Side chains at the interface of a nanobody and a glycosyltransferase

The target is 4,4'-diaponeurosporenoate glycosyltransferase from Kocuria.

Target sequence: MIAAIIPAHDEAARVGHAVTSLHRQTRPPERILVMSDESTDATVDVALRAGAEVLLTVDNLHHRAGALNQALSTVRMEAGDLVLLLDPDTELPAGFLARALTALQDRNVGAVSARASAGGGAAALVRWCALEDVHRSFGRYCDEGPVTGHARLALDLEAVGWRLAAPLEAEQDVPMSDPVGALHRTLAQPVAA

Starting nanobody, numbered sequentially along the chain: QVQLQESGGGLVQAGGSLRLSCAASGRGISTYFLGWYRQAPGKEREFVATISYAGKTIYADSVKGRFTISRDNAKNTVYLQMNSLKPEDTAVYYCAALRFGVGGGGTVGPDYVDYWGQGTQVTVSS

Folding the sequences together gives this model.
């Protein structure tokens, strides 16, 4: 089973697109949970209209990491399950989860991430058992300190003995570190007039 | 932490109307889904309606078109306007606060309710 978790605070303009991109996956997640952290705009309503489940934080003092920690402490997962951590401003291409699952066929790989497009968010598909190992070792899933985010999760996973797959392209088929491939995509676009 | 107090229940003839109120207070209440559940004698507590902070409403099929939920965020109060009442609407009505919602028009069972009011009796006579 794949459960997608999207932490959101006042993301009404973007969260619907993120959820819709999950419904359009060639291998969709079984659950899509938007974790709303004290949103006062239409974030909750947009997420519900897009077909997500919504959970509200309680007394969260740690922004994205705190919202993720509350969501991960609330979901009921089994050892073989996977969690997709998706930022609310990221739309995934339709083949992303299928490609990510291929990267996780190596049993020593605990996570595979998406390279963020310019100005975009991040995504990571993570083994639940790897997150449990992090929690067992550190007493929490996501670090809530001043240095937070995707890079910290990667360090925590490696610290408990998991490997990480090479990042996948989140928005395009061309890796972000491949400037020749990015140039080919640009030149292949139709020229106006 | 969250406290809920219902008012407005009573006895009404079939076809009549009642308006229930629930005053909500507590830390973070403005972000909760607020709603109404009901329990008829000898039955399990069942979903009636919920409303999000921004006003998204969901109704049980049995009350659609007859009941209207609304929310005054400035007063932290939720209302249930009940029109065209039927004897089968007779129940204790409970105000509820929830952190969980389901998309696609799905209803949320009582096990997902985080806080309950004490209930107010609604009796609809034939």
């Amino acid at each position: 089973m794949i459960a997608a978790i999207i932490p959101a605070h006042d993301e009404a303009a973007r969260v619907g697109h993120a959820v819709t991109s999950l419904h359009r996956q060639t291998r969709p997640p079984e659950r899509i949970l938007v974790m709303s952290d004290e949103s006062t705009d239409a974030t909750v309503d947009v997420a519900l209209r897009a077909g997500a489940e919504v959970l509200l934080t309680v007394d969260n003092l740690h922004h994205r990491a705190g919202a993720l920690n509350q969501a991960l402490s609330t979901v009921r997962m089994e050892a073989g399950d996977l969690v997709l951590l998706l930022d609310p401003d990221t739309e995934l291409p339709a083949g992303f989860l299928a490609r990510a699952l291929t990267a996780l066929q190596d049993r020593n790989v605990g996570a595979v991430s998406a390279r963020a497009s310019a100005g975009g968010g991040a995504a990571a598909l993570v083994r639940w058992c790897a997150l449990e190992d992090v929690h067992r070792s550190f007493g929490r899933y996501c670090d809530e300190g001043p240095v937070t985010g995707h890079a910290r999760l990667a360090l925590d996973l490696e610290a408990v003995g998991w490997r990480l797959a090479a990042p996948l392209e989140a928005e395009q088929d061309v890796p972000m570190s491949d400037p020749v491939g990015a140039l080919h995509r640009t030149l292949a676009q139709p020229v106006a007039a | 932490q969250v406290q809920l107090q219902e008012s407005g229940g009573g006895l009404v003839q079939a076809g009549g109307s009642l308006r229930l109120s629930c005053a909500a207070s507590g830390r973070g209440i403005s972000t909760y889904f607020l709603g109404w559940y009901r329990q008829a004698p000898g039955k399990e507590r069942e979903f009636v309606a919920t409303i999000s902070y921004a006003g998204k409403t969901i109704y049980a099929d049995s009350v659609k078109g007859r009941f209207t939920i609304s929310r005054d965020n400035a007063k932290n109060t939720v209302y249930l306007q009940m029109n065209s009442l039927k004897p089968e609407d007779t129940a204790v009505y409970y105000c509820a606060a929830l952190r969980f919602g389901v998309g696609g028009g799905g209803t949320v069972g009582p096990d997902y309710v985080d806080y309950w009011g004490q209930g107010t009796q609604v009796t609809v006579s034939s």

All structures here, and all gains, losses and ties in binding, are computed estimates rather than measurements.

For binding to the target, R27H is predicted to be detrimental. In the starting nanobody, our first working design, Arg27 of CDR1 lies against target Asp59 and forms a salt bridge with it. Histidine is shorter and mostly uncharged, so it probably cannot maintain that pairing. The variant has no reliable modelled pose, and in such cases we can reason only from the old contacts.

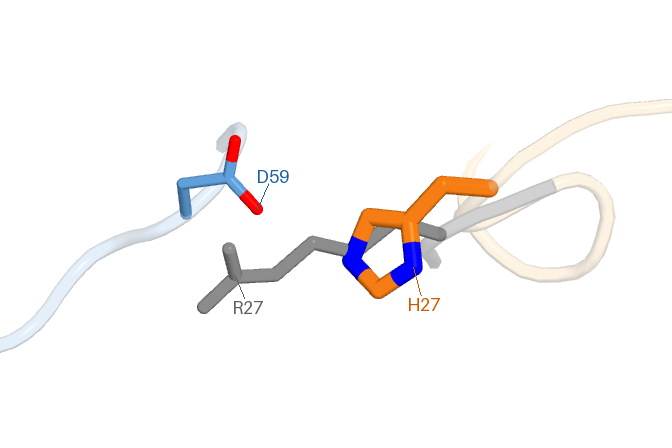
R27H beside target Asp59, with the old side chain in gray, the new one in orange and the target in blue. Here and below, any dashes link polar atoms that lie close in one sampled model; some don't hold up in repeat predictions, and the text doesn't count them.

G101D is a probable impairment, and a large one, in predicted binding. The backbone of Gly101, in CDR3, hydrogen bonds to the backbone of target Val54. The variant cannot be placed with confidence, but so close an approach would plausibly push the aspartate's charge against a nonpolar surface.

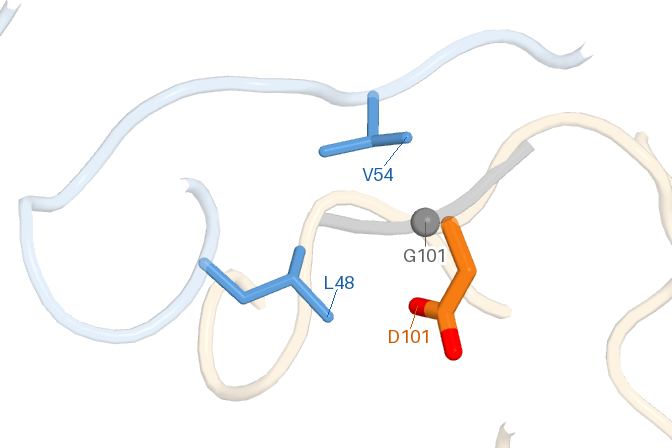
G101D laid onto the working design's pose, with target Leu48 and Val54.

S52V+A54K+V102K is expected to destabilize the complex severely. In CDR2, Ser52 hydrogen bonds to target Asp45 and Ala54 grazes the same residue, while Val102 in CDR3 brushes target Leu48 and Ala52. Valine at 52 has no hydroxyl to offer, and the lysines add length and charge. No dependable pose emerges, and any of the swaps could be responsible.

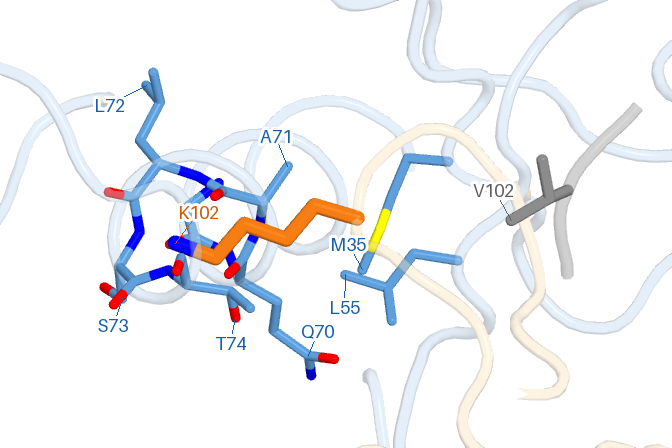
V102K overlaid on the working design's pose, near target Met35, Leu55 and Asn69 through Thr74.

Under T31F+F100R, predicted binding is far worse. Thr31 in CDR1 only skims target Ser39 and Leu56, whereas Phe100 in CDR3 rests on target Glu53 and Leu55. Losing that ring looks the likelier cause, although the new contacts are uncertain and this variant alone cannot separate the swaps.

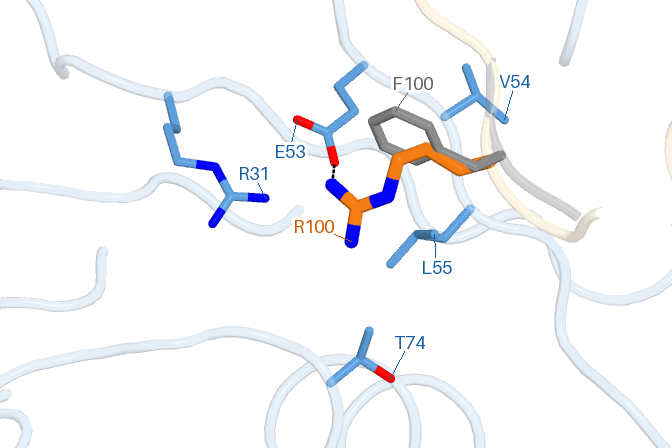
F100R among target Arg31, Glu53, Val54, Leu55 and Thr74.

With R99W introduced, computed affinity falls sharply. Arg99 in CDR3 lies along target Leu55, Leu56 and Val58. It pairs backbone to backbone with that Leu56 and also reaches its backbone through a further hydrogen bond. Tryptophan gives no trustworthy pose; a broad, rigid ring presumably cannot follow the path of a slender, flexible arginine.

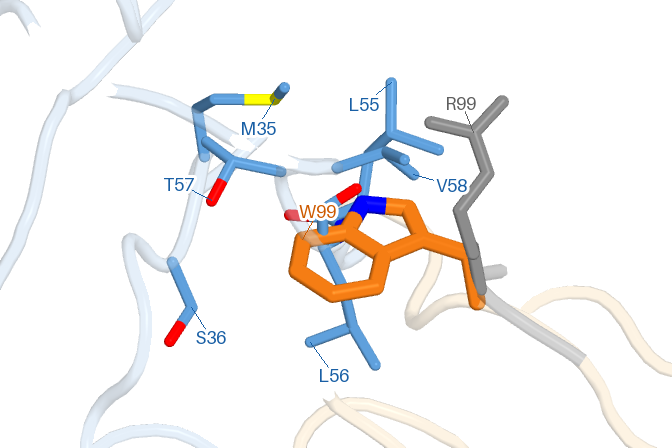
R99W superimposed on the working design's pose, with target Met35, Ser36 and Leu55 through Val58.

For binding to the target, F33V is modelled as detrimental. Phe33 in CDR1 covers a hydrophobic patch formed by target Val44 and Leu48, on a helix, and Val54 and Leu56, on a strand. Valine is also nonpolar but is probably too short to span the patch. Where it would sit is unresolved.

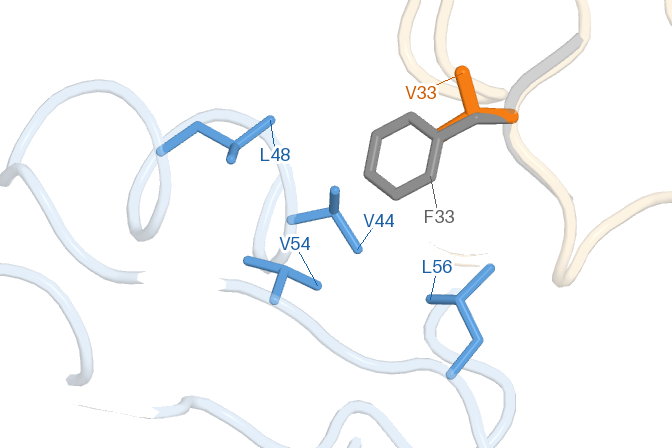
F33V on the working design's pose, facing target Val44, Leu48, Val54 and Leu56.

The predicted outcome of S52R+F100P is a much less stable complex. The binder gives up the serine that bonds to target Asp45 and the ring that lies on target Glu53 and Leu55. Arginine could in principle pair with aspartate but may be too long here, and proline may distort the CDR3 backbone. Without a credible pose, neither explanation can be singled out.

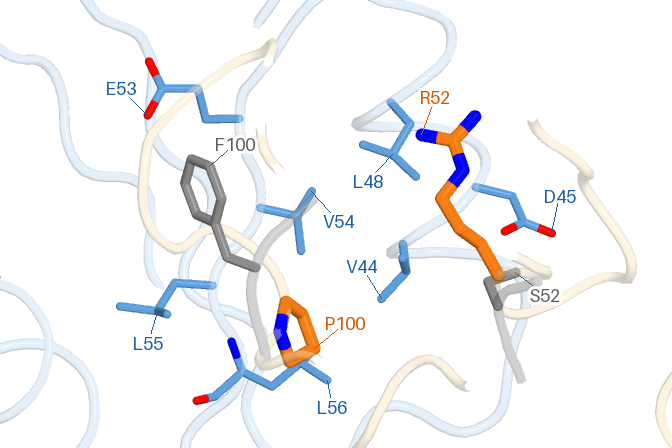
F100P and S52R laid onto the working design's pose, with target residues including Asp45, Glu53 and Leu55.

Under R99T, binding is expected to be far worse, and the variant finds no well-defined position. Threonine could still offer its backbone to target Leu56, but it lacks the reach of binder Arg99 across target Leu55 and Val58. Since a small residue fares badly just as tryptophan does, excess bulk cannot be the whole explanation at this position.

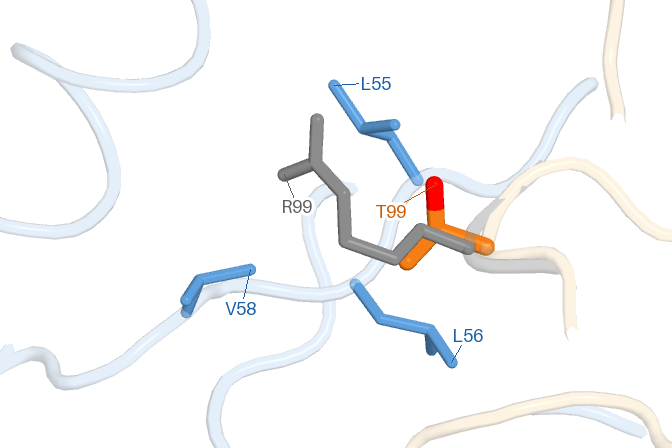
R99T overlaid on the working design's pose, beside target Leu55, Leu56 and Val58.

With F100R introduced alone, predicted affinity falls steeply, so this swap is damaging even without T31F. One might expect arginine to pair with target Glu53, but no convincing pose supports that idea. The flat ring of binder Phe100 on target Glu53 and Leu55 seems to be worth more than a complementary charge.

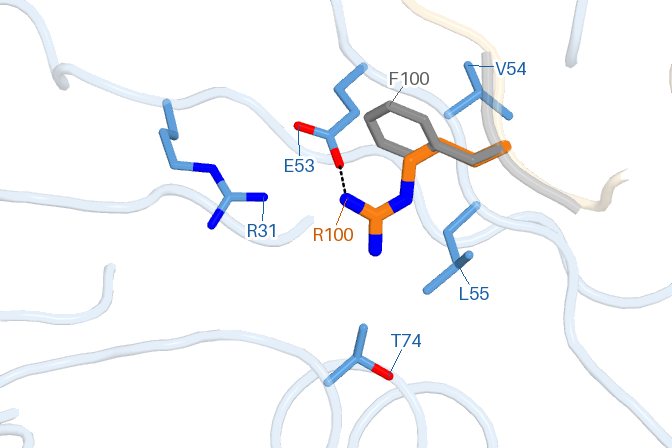
The single swap F100R, with target Arg31, Glu53, Val54, Leu55 and Thr74.

F33T+L98M+R99F amounts to a large impairment in modelled binding. It replaces binder Phe33 on the hydrophobic patch, Arg99 along the target strand, and Leu98, a CDR3 residue in light contact with target Leu56. The new arrangement is uncertain. The loss agrees with the single swaps at 33 and 99, and tells us little about methionine at 98.

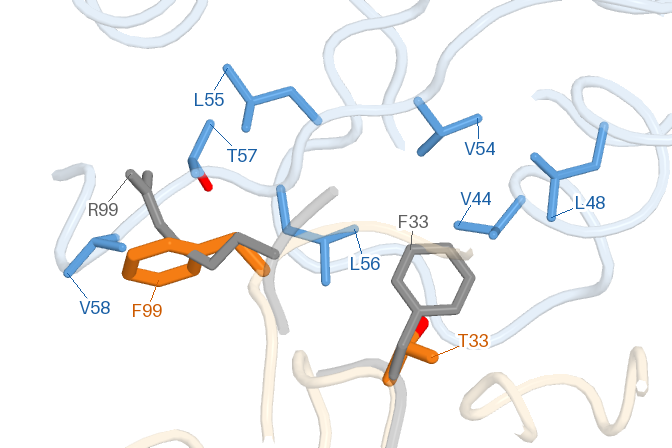
R99F and F33T on the working design's pose, with target Val44, Leu48 and Val54 through Val58.

For binding to the target, F100Y is predicted to be strongly beneficial. Binder Tyr100 keeps the ring's contact with target Glu53 and Leu55 and adds a hydrogen bond to that glutamate. The likely lesson is that a hydroxyl can serve a polar neighbor while preserving the aromatic packing that arginine and proline give up. Elsewhere, binder Lys56 gains a backbone hydrogen bond with target Asp45, and binder Arg27 loses its salt bridge to target Asp59. This variant becomes the working design.

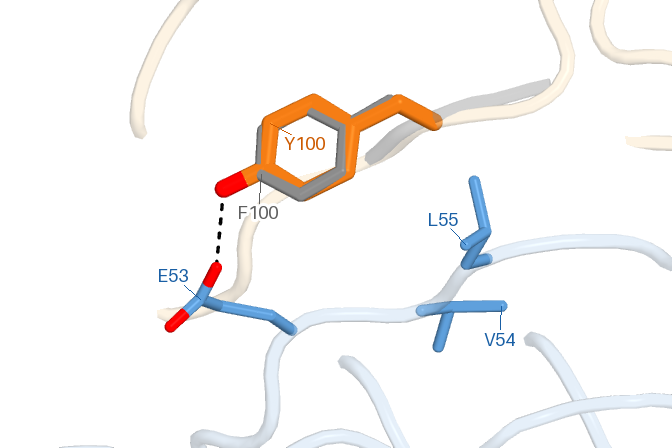
F100Y beside target Glu53, Val54 and Leu55.

T31R+K56Y is a probable improvement in computed binding. In CDR2, Tyr56 retains the lysine's backbone hydrogen bond with target Asp45 and its packing against Asp45 and Leu48, and extends to Arg49 on the same target helix. Binder Arg31, like the threonine before it, only brushes target Ser39, Thr40 and Leu56, now along with Glu38. The salt bridge from binder Arg27 to target Asp59 also returns. Broader coverage of the helix by a ring is a plausible cause, but neither swap is tested alone. Both are carried forward.

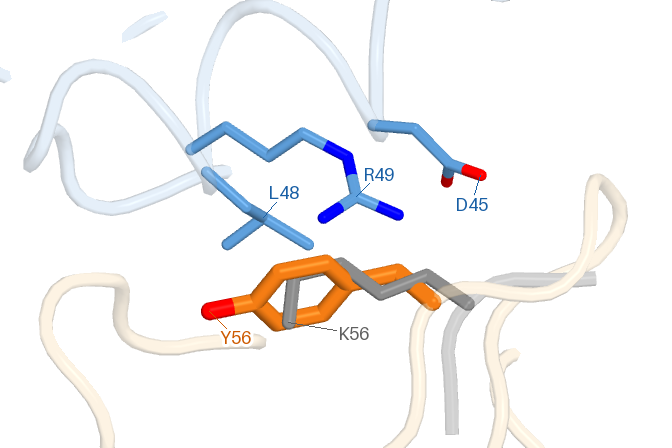
K56Y beside target Asp45, Leu48 and Arg49.

G103Y is predicted to destabilize the complex greatly. Gly103 in CDR3 makes a backbone hydrogen bond to the backbone of target Ala52. The tyrosine lies against target Leu48, Arg49 and Gly51, but that bond is gone. New side-chain contact apparently does not repay the lost backbone pairing.

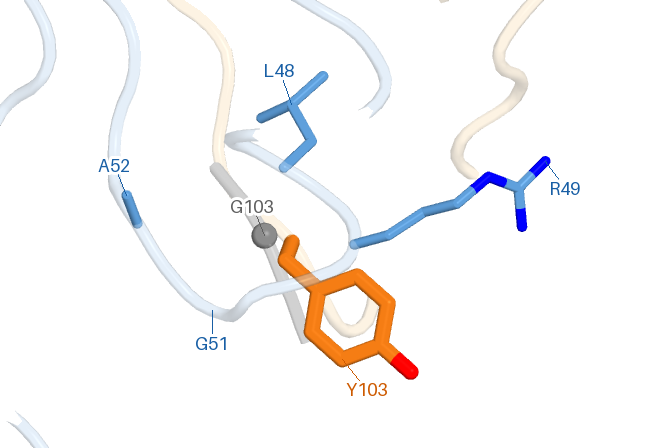
G103Y with target Leu48, Arg49, Gly51 and Ala52.

Under Y53I+G103A, modelled binding is far worse. Tyr53 in CDR2 grazes target Thr40, and isoleucine there makes no consistent contact. Binder Ala103 meets target Leu48 and Gly51, and again the bond to target Ala52 disappears. Y53I may contribute, but losing the same bond with a large and a small side chain suggests that position 103 needs glycine's compactness or backbone freedom.

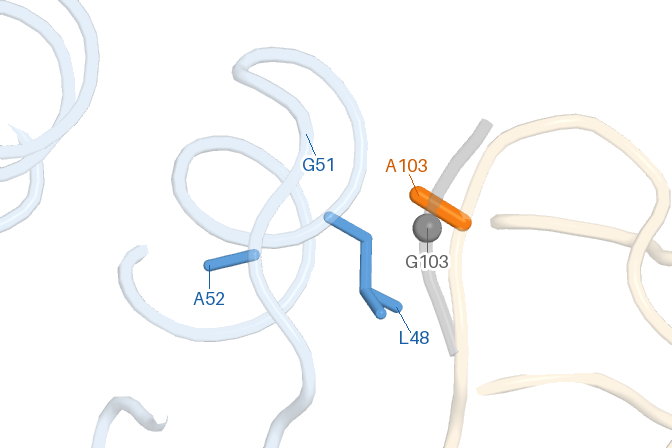
G103A with target Leu48, Gly51 and Ala52.

With I29V+A54G+G101A introduced, predicted affinity rises. Binder Ala101 keeps the backbone bond to target Val54 and adds packing against target Leu48, so a methyl group seems to suit a spot where aspartate does not. Binder position 29, in CDR1, has no lasting target contact before or after, and binder Gly54 skims target Asp45 as the alanine did. The gain comes although binder Arg27 loses its salt bridge and binder Tyr56 its backbone hydrogen bond. Ala101 offers the most visible explanation, but the credit belongs to the group, and all three swaps join the working design.

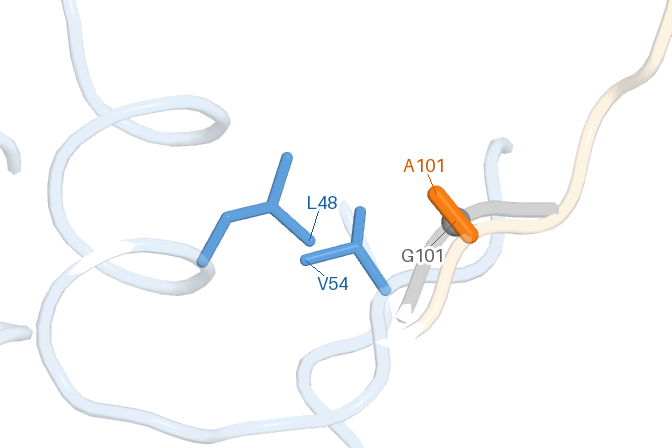
G101A beside target Leu48 and Val54.

For binding to the target, Y32A is computed to be about neutral. Tyr32 in CDR1 makes only glancing contact with target Leu56 and Val58, and alanine still brushes the leucine. The ring seems to contribute little, unlike that of its neighbor Phe33. The working design keeps Tyr32.

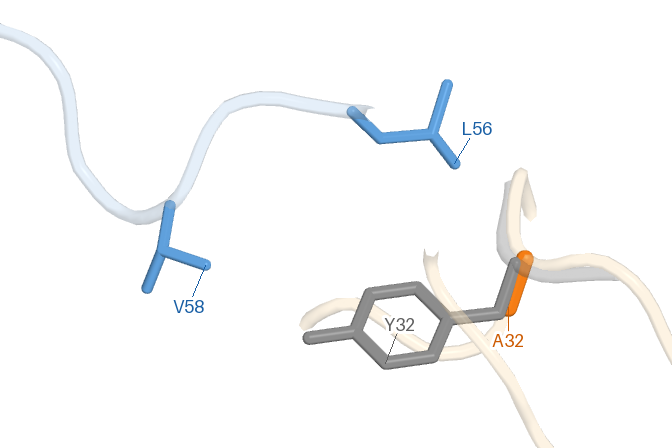
Y32A near target Leu56 and Val58.

R31Q+F33I+S52N is a probable impairment, with a large predicted loss. In the current working design, binder Arg31 hydrogen bonds to the backbone of target Ser39 and rests on Thr40; glutamine lies against target Glu38 instead. Binder Ile33 holds on to target Leu56 but loses Val44, Leu48 and Val54. Binder Asn52 preserves the hydrogen bond to target Asp45. The uncovered hydrophobic patch recalls F33V, though the other swaps may share the blame.

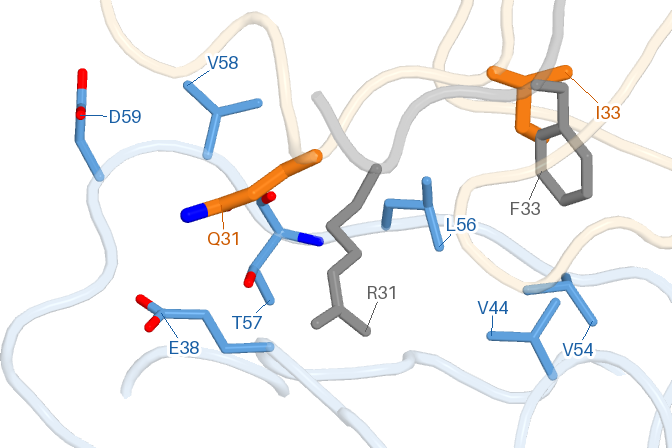
R31Q and F33I with target residues including Glu38, Val44, Val54 and Leu56.

The expected outcome of R99Y is a less stable complex. Binder Tyr99 keeps the backbone pairing with target Leu56, but it lies on target Leu55, whereas Arg99 in the working design lies on Leu56 and Val58. The backbone bond alone therefore appears insufficient, and the path taken by the side chain probably matters too.

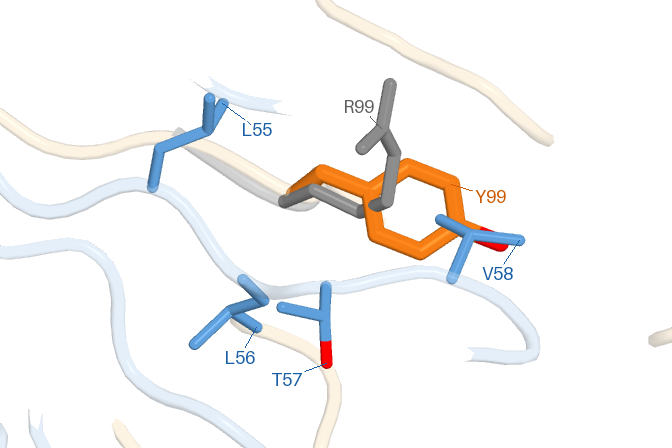
R99Y beside target Leu55, Leu56, Thr57 and Val58.

The best design overall carries I29V+T31R+A54G+K56Y+F100Y+G101A. It is predicted to bind far better than the start, and its interface is modelled with confidence.

Final sequence: QVQLQESGGGLVQAGGSLRLSCAASGRGVSRYFLGWYRQAPGKEREFVATISYGGYTIYADSVKGRFTISRDNAKNTVYLQMNSLKPEDTAVYYCAALRYAVGGGGTVGPDYVDYWGQGTQVTVSS

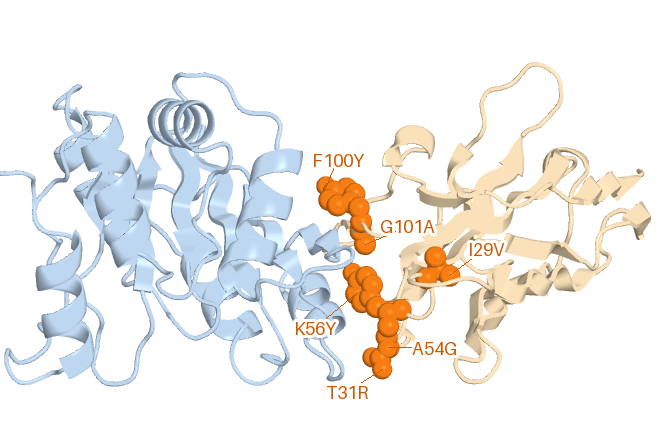
The whole final complex, with the target in pale blue, the binder in pale orange and the side chains that differ from the start as orange spheres.

The predictions favor a binder whose CDR3 runs along the target from Ala52 to Leu56, backbone to backbone. Binder residues 99, 101 and 103 pair with target Leu56, Val54 and Ala52, respectively. Along this stretch, the preferred side chains are a long, flexible arginine at 99, a tyrosine at 100 that both packs and bonds to target Glu53, a small uncharged residue such as alanine at 101, and glycine at 103.

Around that core, they favor a phenylalanine at binder position 33 to span the hydrophobic patch between helix and strand, and a small hydrogen-bonding residue at 52 facing target Asp45. Binder Tyr56 on the target helix and binder Arg31 at target Ser39 and Thr40 complete the interface, although positions 31, 52 and 56 are varied only in combinations. The salt bridge from binder Arg27 is absent in the best design, yet histidine there is unfavorable in the starting one.

The swaps to avoid, by these predictions, are smaller side chains at 33, rings or threonine at 99, loss of the ring at 100, a negative charge at 101, and side chains at 103 that gain contact at the cost of backbone pairing.